The binder covers a largely helical face of the HEPN domain protein from Syntrophaceticus schinkii, where hydrophobic side chains lie among polar ones beside a short loop. The binder is a nanobody, numbered sequentially along its chain rather than by an antibody scheme. All structures and outcomes here are computed, and none comes from an assay.

Target sequence: MEKDTLIIYWVETANRDYETMLNLYKSRDYLWSLFIGHLVIEKLIKAVYVKNINDNPPRTHDLLRLAERAKIHTTEEQKDTLDLITTFNLKSASK

Starting nanobody: EVQLVESGGGLVQAGGSLRLSCVASGITFGSSAMAWYRQPPGNERDWVATIFNRFTLYADSVKGRFTVSRDNAKNTLYLQMNSLEPEDTATYYCWDFLRQIWGQGTLVTVSS

Backbone model:
């Protein structure tokens, strides 16, 4: 898949998930909204990674590690938030 | 025709501030991730910041000093640059992730 096509794919799917996240929030489905919010952030970070680094982002749901590999600055507050979202998403996927 | 036009660049003393604008025509930003990049003289284009809806991401080199924002009603992307350093001297470009287009750039020169 071409680099440009992959970037567009990640942003387009992030847009769809963003709308779903908002709808779930309005419906007071907060846990599902948070889960979908994780997917939005993951896809955005992958789009940035593909644009800036290469077209082979790590296959991981660990948002903090993905952000670090994409050379995205993270504050301690953001690191804590990304870790929490990653942990929640793993539990929601029901191992 | 889809175009991105940056403005607001100029010469500024170290420690100063500038606000850059990127105005889109032919599209609306609302469904795209937008970014600022910069190209220092003689170097490659470096990522600065990305904005997608309420989410913003920054490079380490600018975090705490630069703020990306947008006004969807004006179809305009902004970069507020504070505490400027000579190393921030570059041509600044906006980028649209979905449309895969660059603006023409605006030059920022930070003198010591």
């Amino acid at each position: 898949m071409e680099k440009d096509t992959l970037i567009i794919y990640w942003v387009e799917t992030a847009n769809r998930d963003y709308e779903t996240m908002l709808n779930l929030y309005k419906s007071r489905d907060y846990l599902w909204s948070l889960f979908i919010g994780h997917l939005v952030i993951e896809k955005l970070i992958k789009a940035v990674y593909v644009k800036n680094i290469n077209d082979n982002p790590p296959r991981t749901h660990d948002l903090l590690r993905l952000a670090e590999r994409a050379k995205i600055h993270t504050t301690e507050e953001q690191k804590d938030t990304l870790d929490l979202i990653t942990t929640f998403n793993l539990k929601s996927a029901s191992k | 025709e889809v175009q991105l036009v940056e403005s607001g660049g100029g010469l500024v003393q170290a420690g100063g501030s500038l606000r850059l604008s990127c105005v889109a025509s032919g599209i609306t930003f609302g469904s795209s991730a937008m970014a600022w990049y910069r190209q220092p003289p003689g170097n490659e284009r470096d990522w600065v910041a990305t904005i997608f809806n309420r989410f913003t991401l920054y490079a380490d080199s600018v975090k705490g000093r630069f703020t990306v924002s947008r006004d969807n009603a004006k179809n305009t992307l902004y970069l507020q640059m504070n505490s400027l350093e000579p190393e921030d001297t570059a041509t600044y470009y906006c980028w649209d992730f979905l449309r895969q287009i660059w603006g023409q750039g605006t030059l920022v020169t930070v003198s010591s």

At the start, CDR2 covers the target's Tyr18, Leu44 and Ile72, CDR3 covers its Ile7, Ile8 and Val11, and framework aromatics meet its Val48, Lys51 and Asn52. Each trial alters the template, meaning the best design so far, and is compared with it.

Under S32T + L98P, predicted affinity for the target goes down. In CDR3, Leu98 rests against the target's Ile8 and Val11, which proline only grazes, and the binder's Phe97 also loses the target's Val48. Thr32 in CDR1 adds just a faint touch on the target's Asn15. Lost hydrophobic contact is a plausible cause, though neither substitution is tested alone.

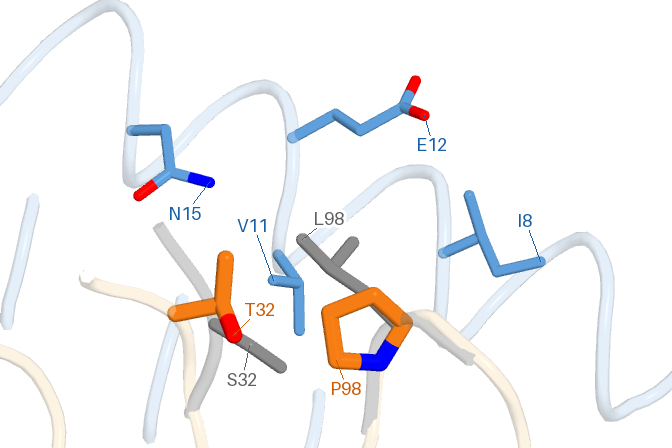
L98P and S32T near the target's Ile8, Val11 and Asn15, with old side chains gray, new ones orange and target residues blue. Here and below, any dashes link polar atoms that lie close in one sampled model; the discussion ignores those that don't recur across predictions.

If we introduce L57Y, we see far looser predicted binding. Leu57 in CDR2 sits against the target's Leu44 and Ile72, and with tyrosine the model finds no reliable docking. A large ring with a polar tip probably fits this aliphatic patch poorly.

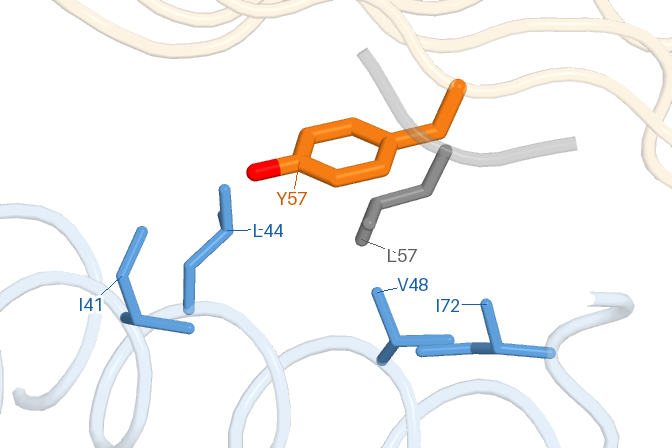
L57Y with the target's Leu44, Val48 and Ile72.

The predicted outcome of S31R is a gain in binding. This CDR1 position keeps its backbone hydrogen bond to the target's Asn15, and the longer arginine also lies against that residue, which may explain the gain. This variant becomes the template.

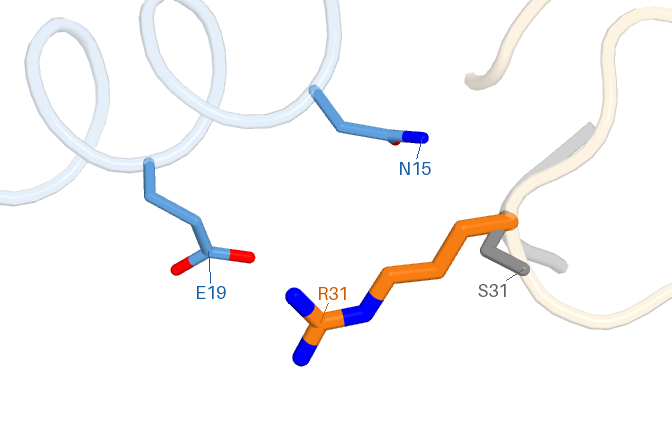
S31R with the target's Asn15 and Glu19.

Where T50N + N53S + L57F is made, modelled affinity falls sharply. In the template these CDR2 residues meet the target at Val48 (Thr50), Tyr18 (Asn53), and Leu44, Ile45 and Ile72 (Leu57). The variant has no dependable pose. Another ring at 57 is a suspect, but the effects cannot be separated.

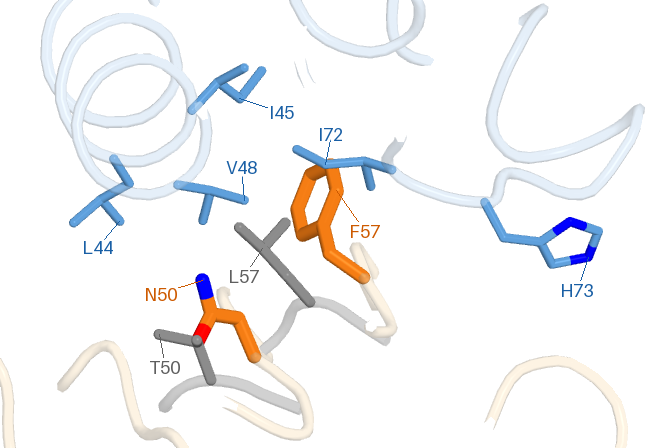
L57F and T50N with the target's Leu44, Ile45, Val48 and Ile72.

With F52Y + F97Y, predicted binding improves on the template. In CDR2, Tyr52 keeps phenylalanine's contacts with the target's Ala14, Asn15, Val40 and Leu44 and gives up Tyr18. It adds hydrogen bonds to the backbone of Ala14 and Asn15 and to the Asn15 side chain. In CDR3, Tyr97 covers the same target residues as before: Ile7, Val11, Ala47, Val48 and Lys51. The new bonds may outweigh contacts lost by the binder's Ala33, Phe55 and Leu57, but credit belongs to the pair, and both enter the template.

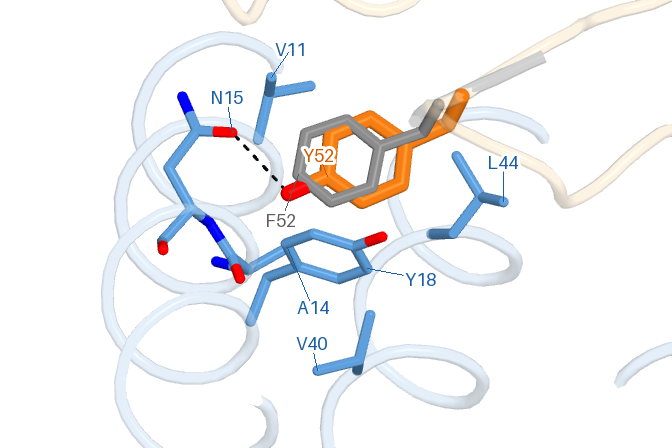
F52Y with the target's Ala14, Asn15, Tyr18 and Leu44.

Binding after Y52V + N53P + Y97L is predicted to be far worse than the template's. No credible complex emerges. Both tyrosine rings are gone, along with Tyr52's hydrogen bonds, and proline may distort CDR2 where Asn53 meets the target's Tyr18.

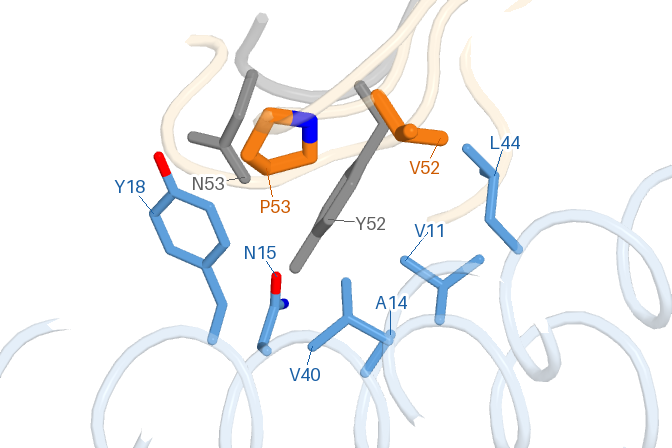
Y52V and N53P laid onto the template's pose, near the target's Ala14, Asn15 and Tyr18.

Under N53M, computed affinity holds steady. Methionine leans on the target's Tyr18 just as asparagine does, so extra hydrophobicity seems to buy little here. The template keeps Asn53.

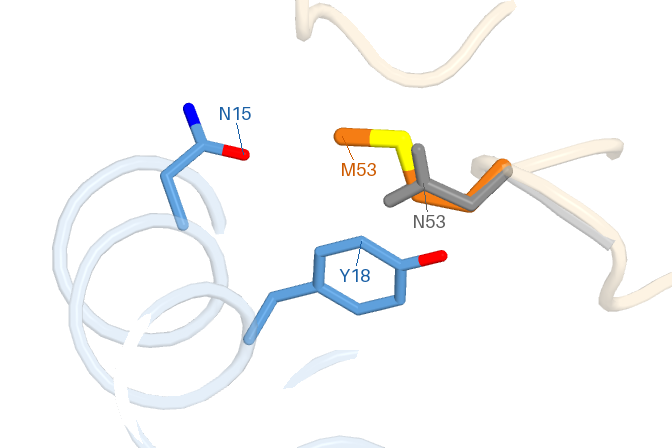
N53M with the target's Asn15 and Tyr18.

If we introduce Y52W, predicted binding stays about level. Tryptophan loses the hydrogen bonds to the target's backbone, but still bonds to Asn15 and reaches Tyr18. Broader packing may offset the lost bonds. Tyr52 stays.

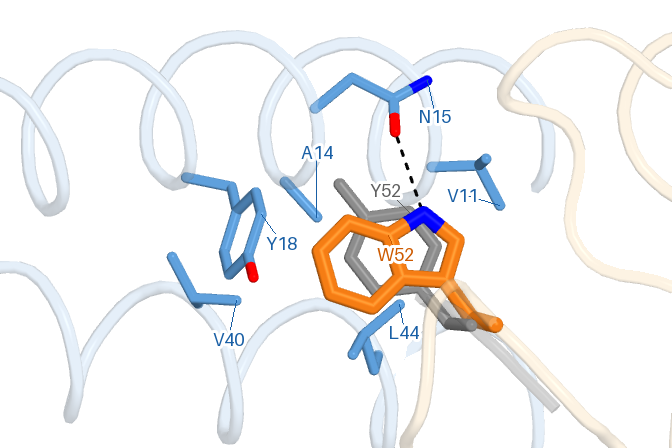
Y52W with the target's Ala14, Asn15, Tyr18 and Leu44.

The outcome of F29L + N53R + Y58F is a predicted gain in binding. Arg53 retains contact with the target's Tyr18 and adds a hydrogen bond to Asn15. Position 29 in CDR1 has no stable target contact before or after, and position 58 in CDR2 keeps its backbone-to-backbone bond with the target's His73. Arg53 offers the visible explanation, though it is not isolated. All three are carried forward.

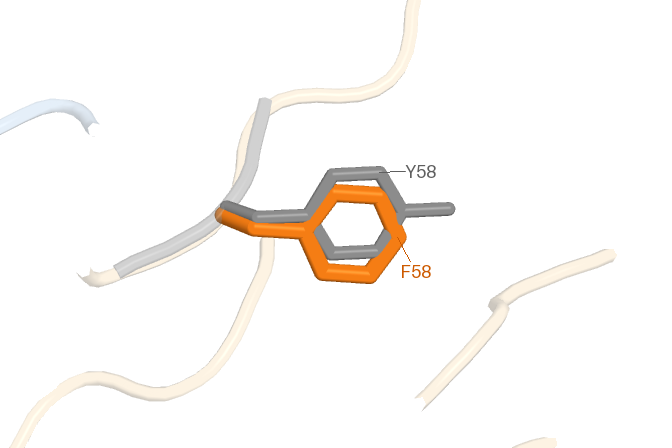
Y58F, with no target residue close enough to be drawn.

Where A33P + Y52W + L57N is made, predicted affinity drops steeply. The model cannot place the binder with confidence. Since tryptophan at 52 is tolerated on the earlier template, suspicion falls on the other substitutions. Proline may strain CDR1 where Ala33 skims the target's Val11 and Leu44, and asparagine removes Leu57's hydrophobic contact.

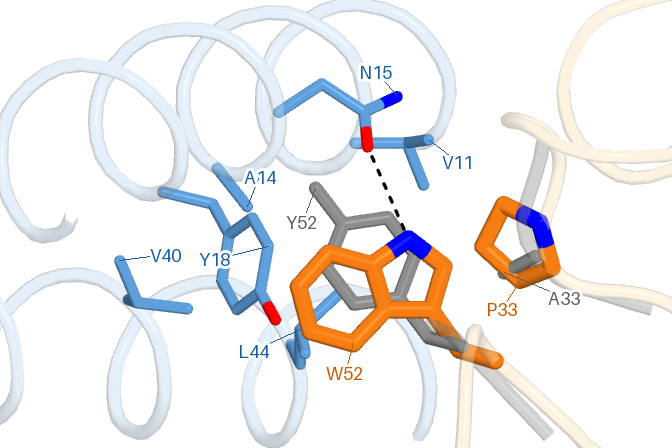
Y52W and A33P with the target's Val11, Asn15 and Leu44.

With Y97L, modelled binding deteriorates. Leucine still touches the target's Ile7 and Val11 but loses Ala47, Val48 and Lys51. An aromatic ring appears necessary to span these two helical segments.

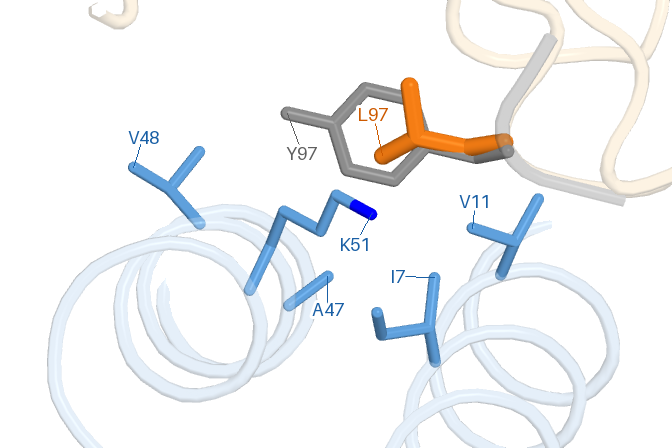
Y97L with the target's Ile7, Val11, Ala47, Val48 and Lys51.

Predicted binding after R53K is on par with the template's. Lysine keeps the target's Tyr18 but loses the hydrogen bond to Asn15, while the binder's Arg31 gains a salt bridge to the target's Glu12. Either that compensates or the lost bond matters little. Arg53 remains.

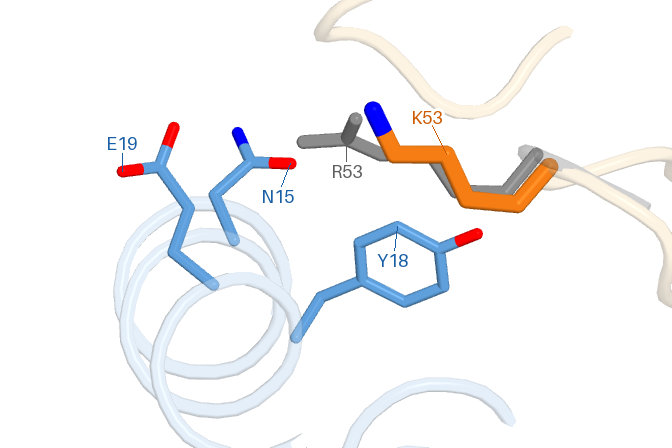
R53K with the target's Asn15, Tyr18 and Glu19.

Under L57N, predicted affinity goes down drastically. With an amide replacing leucine against the target's Leu44 and Ile72, no trustworthy pose is found. Asparagine is near leucine in size, so this patch seems to demand nonpolar character as well as fit. This substitution alone could account for the result of A33P + Y52W + L57N.

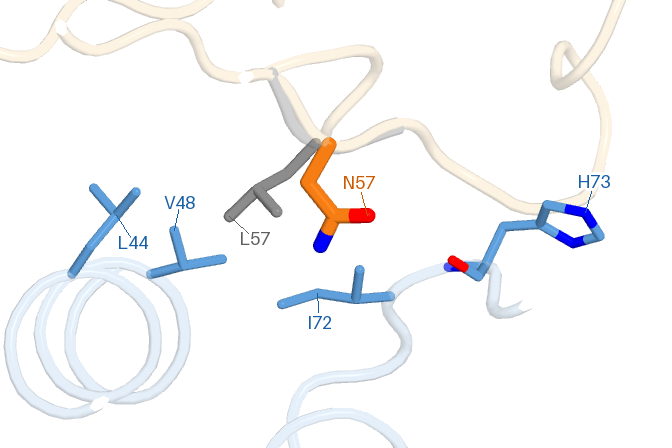
L57N laid onto the template's pose, near the target's Leu44 and Ile72.

If we introduce Y52K + F55L + F58S, the model gives much looser binding. CDR2 loses three rings and the docking becomes uncertain. Lysine would bring a charge to Tyr52's partly hydrophobic site, and leucine may not replace Phe55 against the target's Ile41 and Leu44. Their separate costs are unknown.

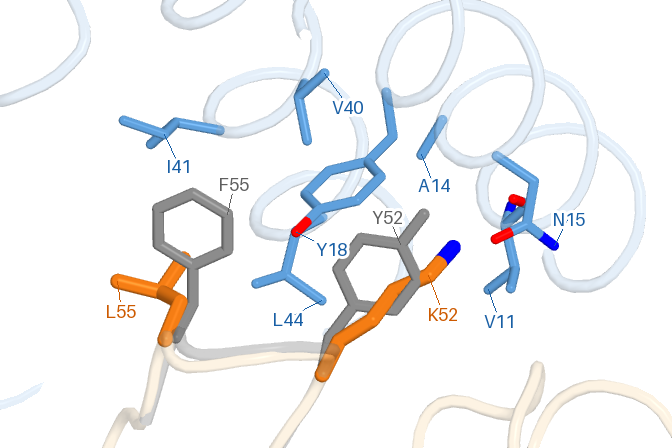
Y52K and F55L laid onto the template's pose, near the target's Asn15, Ile41 and Leu44.

The computed outcome of T50I + Y52F + Y97F is a large loss of binding. Phe52 regains the target's Tyr18 and Val40 but forms none of tyrosine's hydrogen bonds, and Phe97 loses the target's Val11 and Val48. Ile50 touches Val48 as threonine does. New contacts from the binder's Ala33 to the target's Val11, and a salt bridge from Arg53 to its Glu19, do not compensate. This fits the earlier gain from the tyrosine pair, although Ile50 may contribute too.

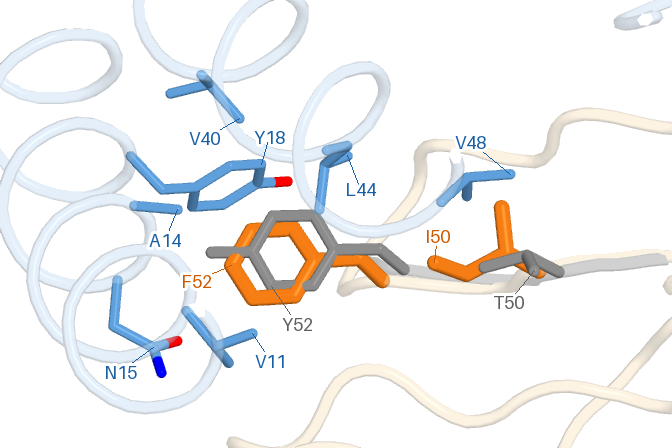
Y52F and T50I with the target's Ala14, Asn15, Leu44 and Val48.

Where F58N + A59L is made, predicted affinity slips. Position 58 keeps its backbone bond to the target's His73, and neighboring 59 still only brushes Lys71 and His73. The binder's Asp60 even gains a backbone bond to the target's Lys71. The contacts do not explain this loss.

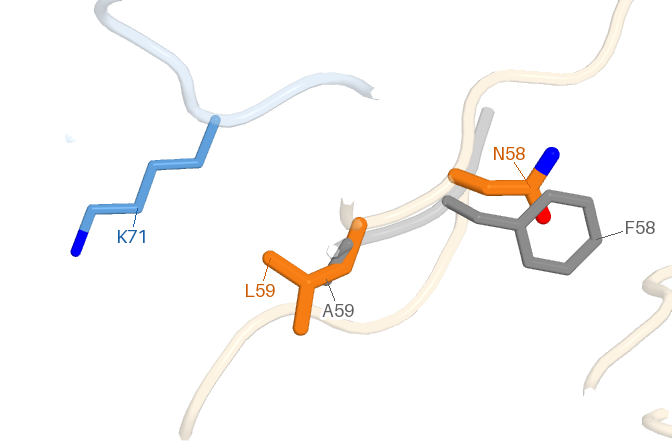
F58N and A59L with the target's Lys71.

With A33T + W95R, predicted binding deteriorates severely. Trp95 in CDR3 lies against the target's Lys51, and the variant has no convincing pose. Arginine would put like charges together, while threonine may crowd Ala33's place near the target's Val11 and Leu44. Either could be responsible.

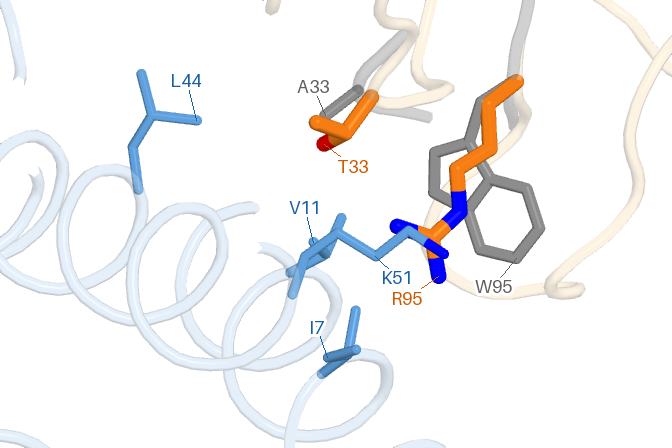
A33T and W95R laid onto the template's pose, near the target's Val11, Leu44 and Lys51.

Binding after T50S is predicted to be worse than the template's. Serine lacks threonine's methyl group and scarcely reaches the target's Val48, suggesting that this small nonpolar contact matters.

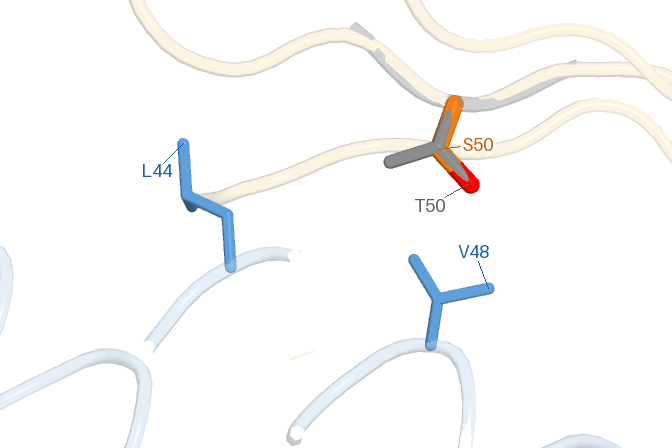
T50S with the target's Leu44 and Val48.

The best design overall carries F29L + S31R + F52Y + N53R + Y58F + F97Y and is predicted to bind far better than the start. In its confidently modelled interface, Arg31 also forms a salt bridge with the target's Glu19.

Final nanobody: EVQLVESGGGLVQAGGSLRLSCVASGITLGRSAMAWYRQPPGNERDWVATIYRRFTLFADSVKGRFTVSRDNAKNTLYLQMNSLEPEDTATYYCWDYLRQIWGQGTLVTVSS

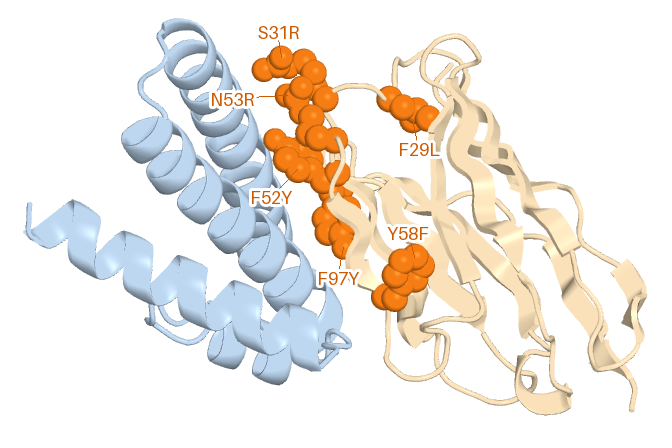
The final complex, with the target pale blue, the binder pale orange and side chains that differ from the start as orange spheres.

Against this target, the predictions favor close hydrophobic contact edged by hydrogen bonds. On the binder, leucine suits 57, against the target's Leu44 and Ile72, and threonine suits 50, against its Val48. Position 97 favors an aromatic ring reaching from the target's Ile7 to Lys51. Position 52 favors a ring that can hydrogen-bond to the target's Asn15, either tyrosine or tryptophan. Arginine at 31 adds contact with that same asparagine, while 53 is permissive and takes arginine or lysine about equally.

The binder's Phe55, Trp95 and Leu98 are worth keeping, although they are changed only in combinations. Its framework residues Tyr37, Trp47, Asp60, Lys63 and Trp102 also carry contacts but are untested. The predictions argue most strongly against bulky rings or polar side chains at 57, and also against shrinking 50 or removing the ring at 97.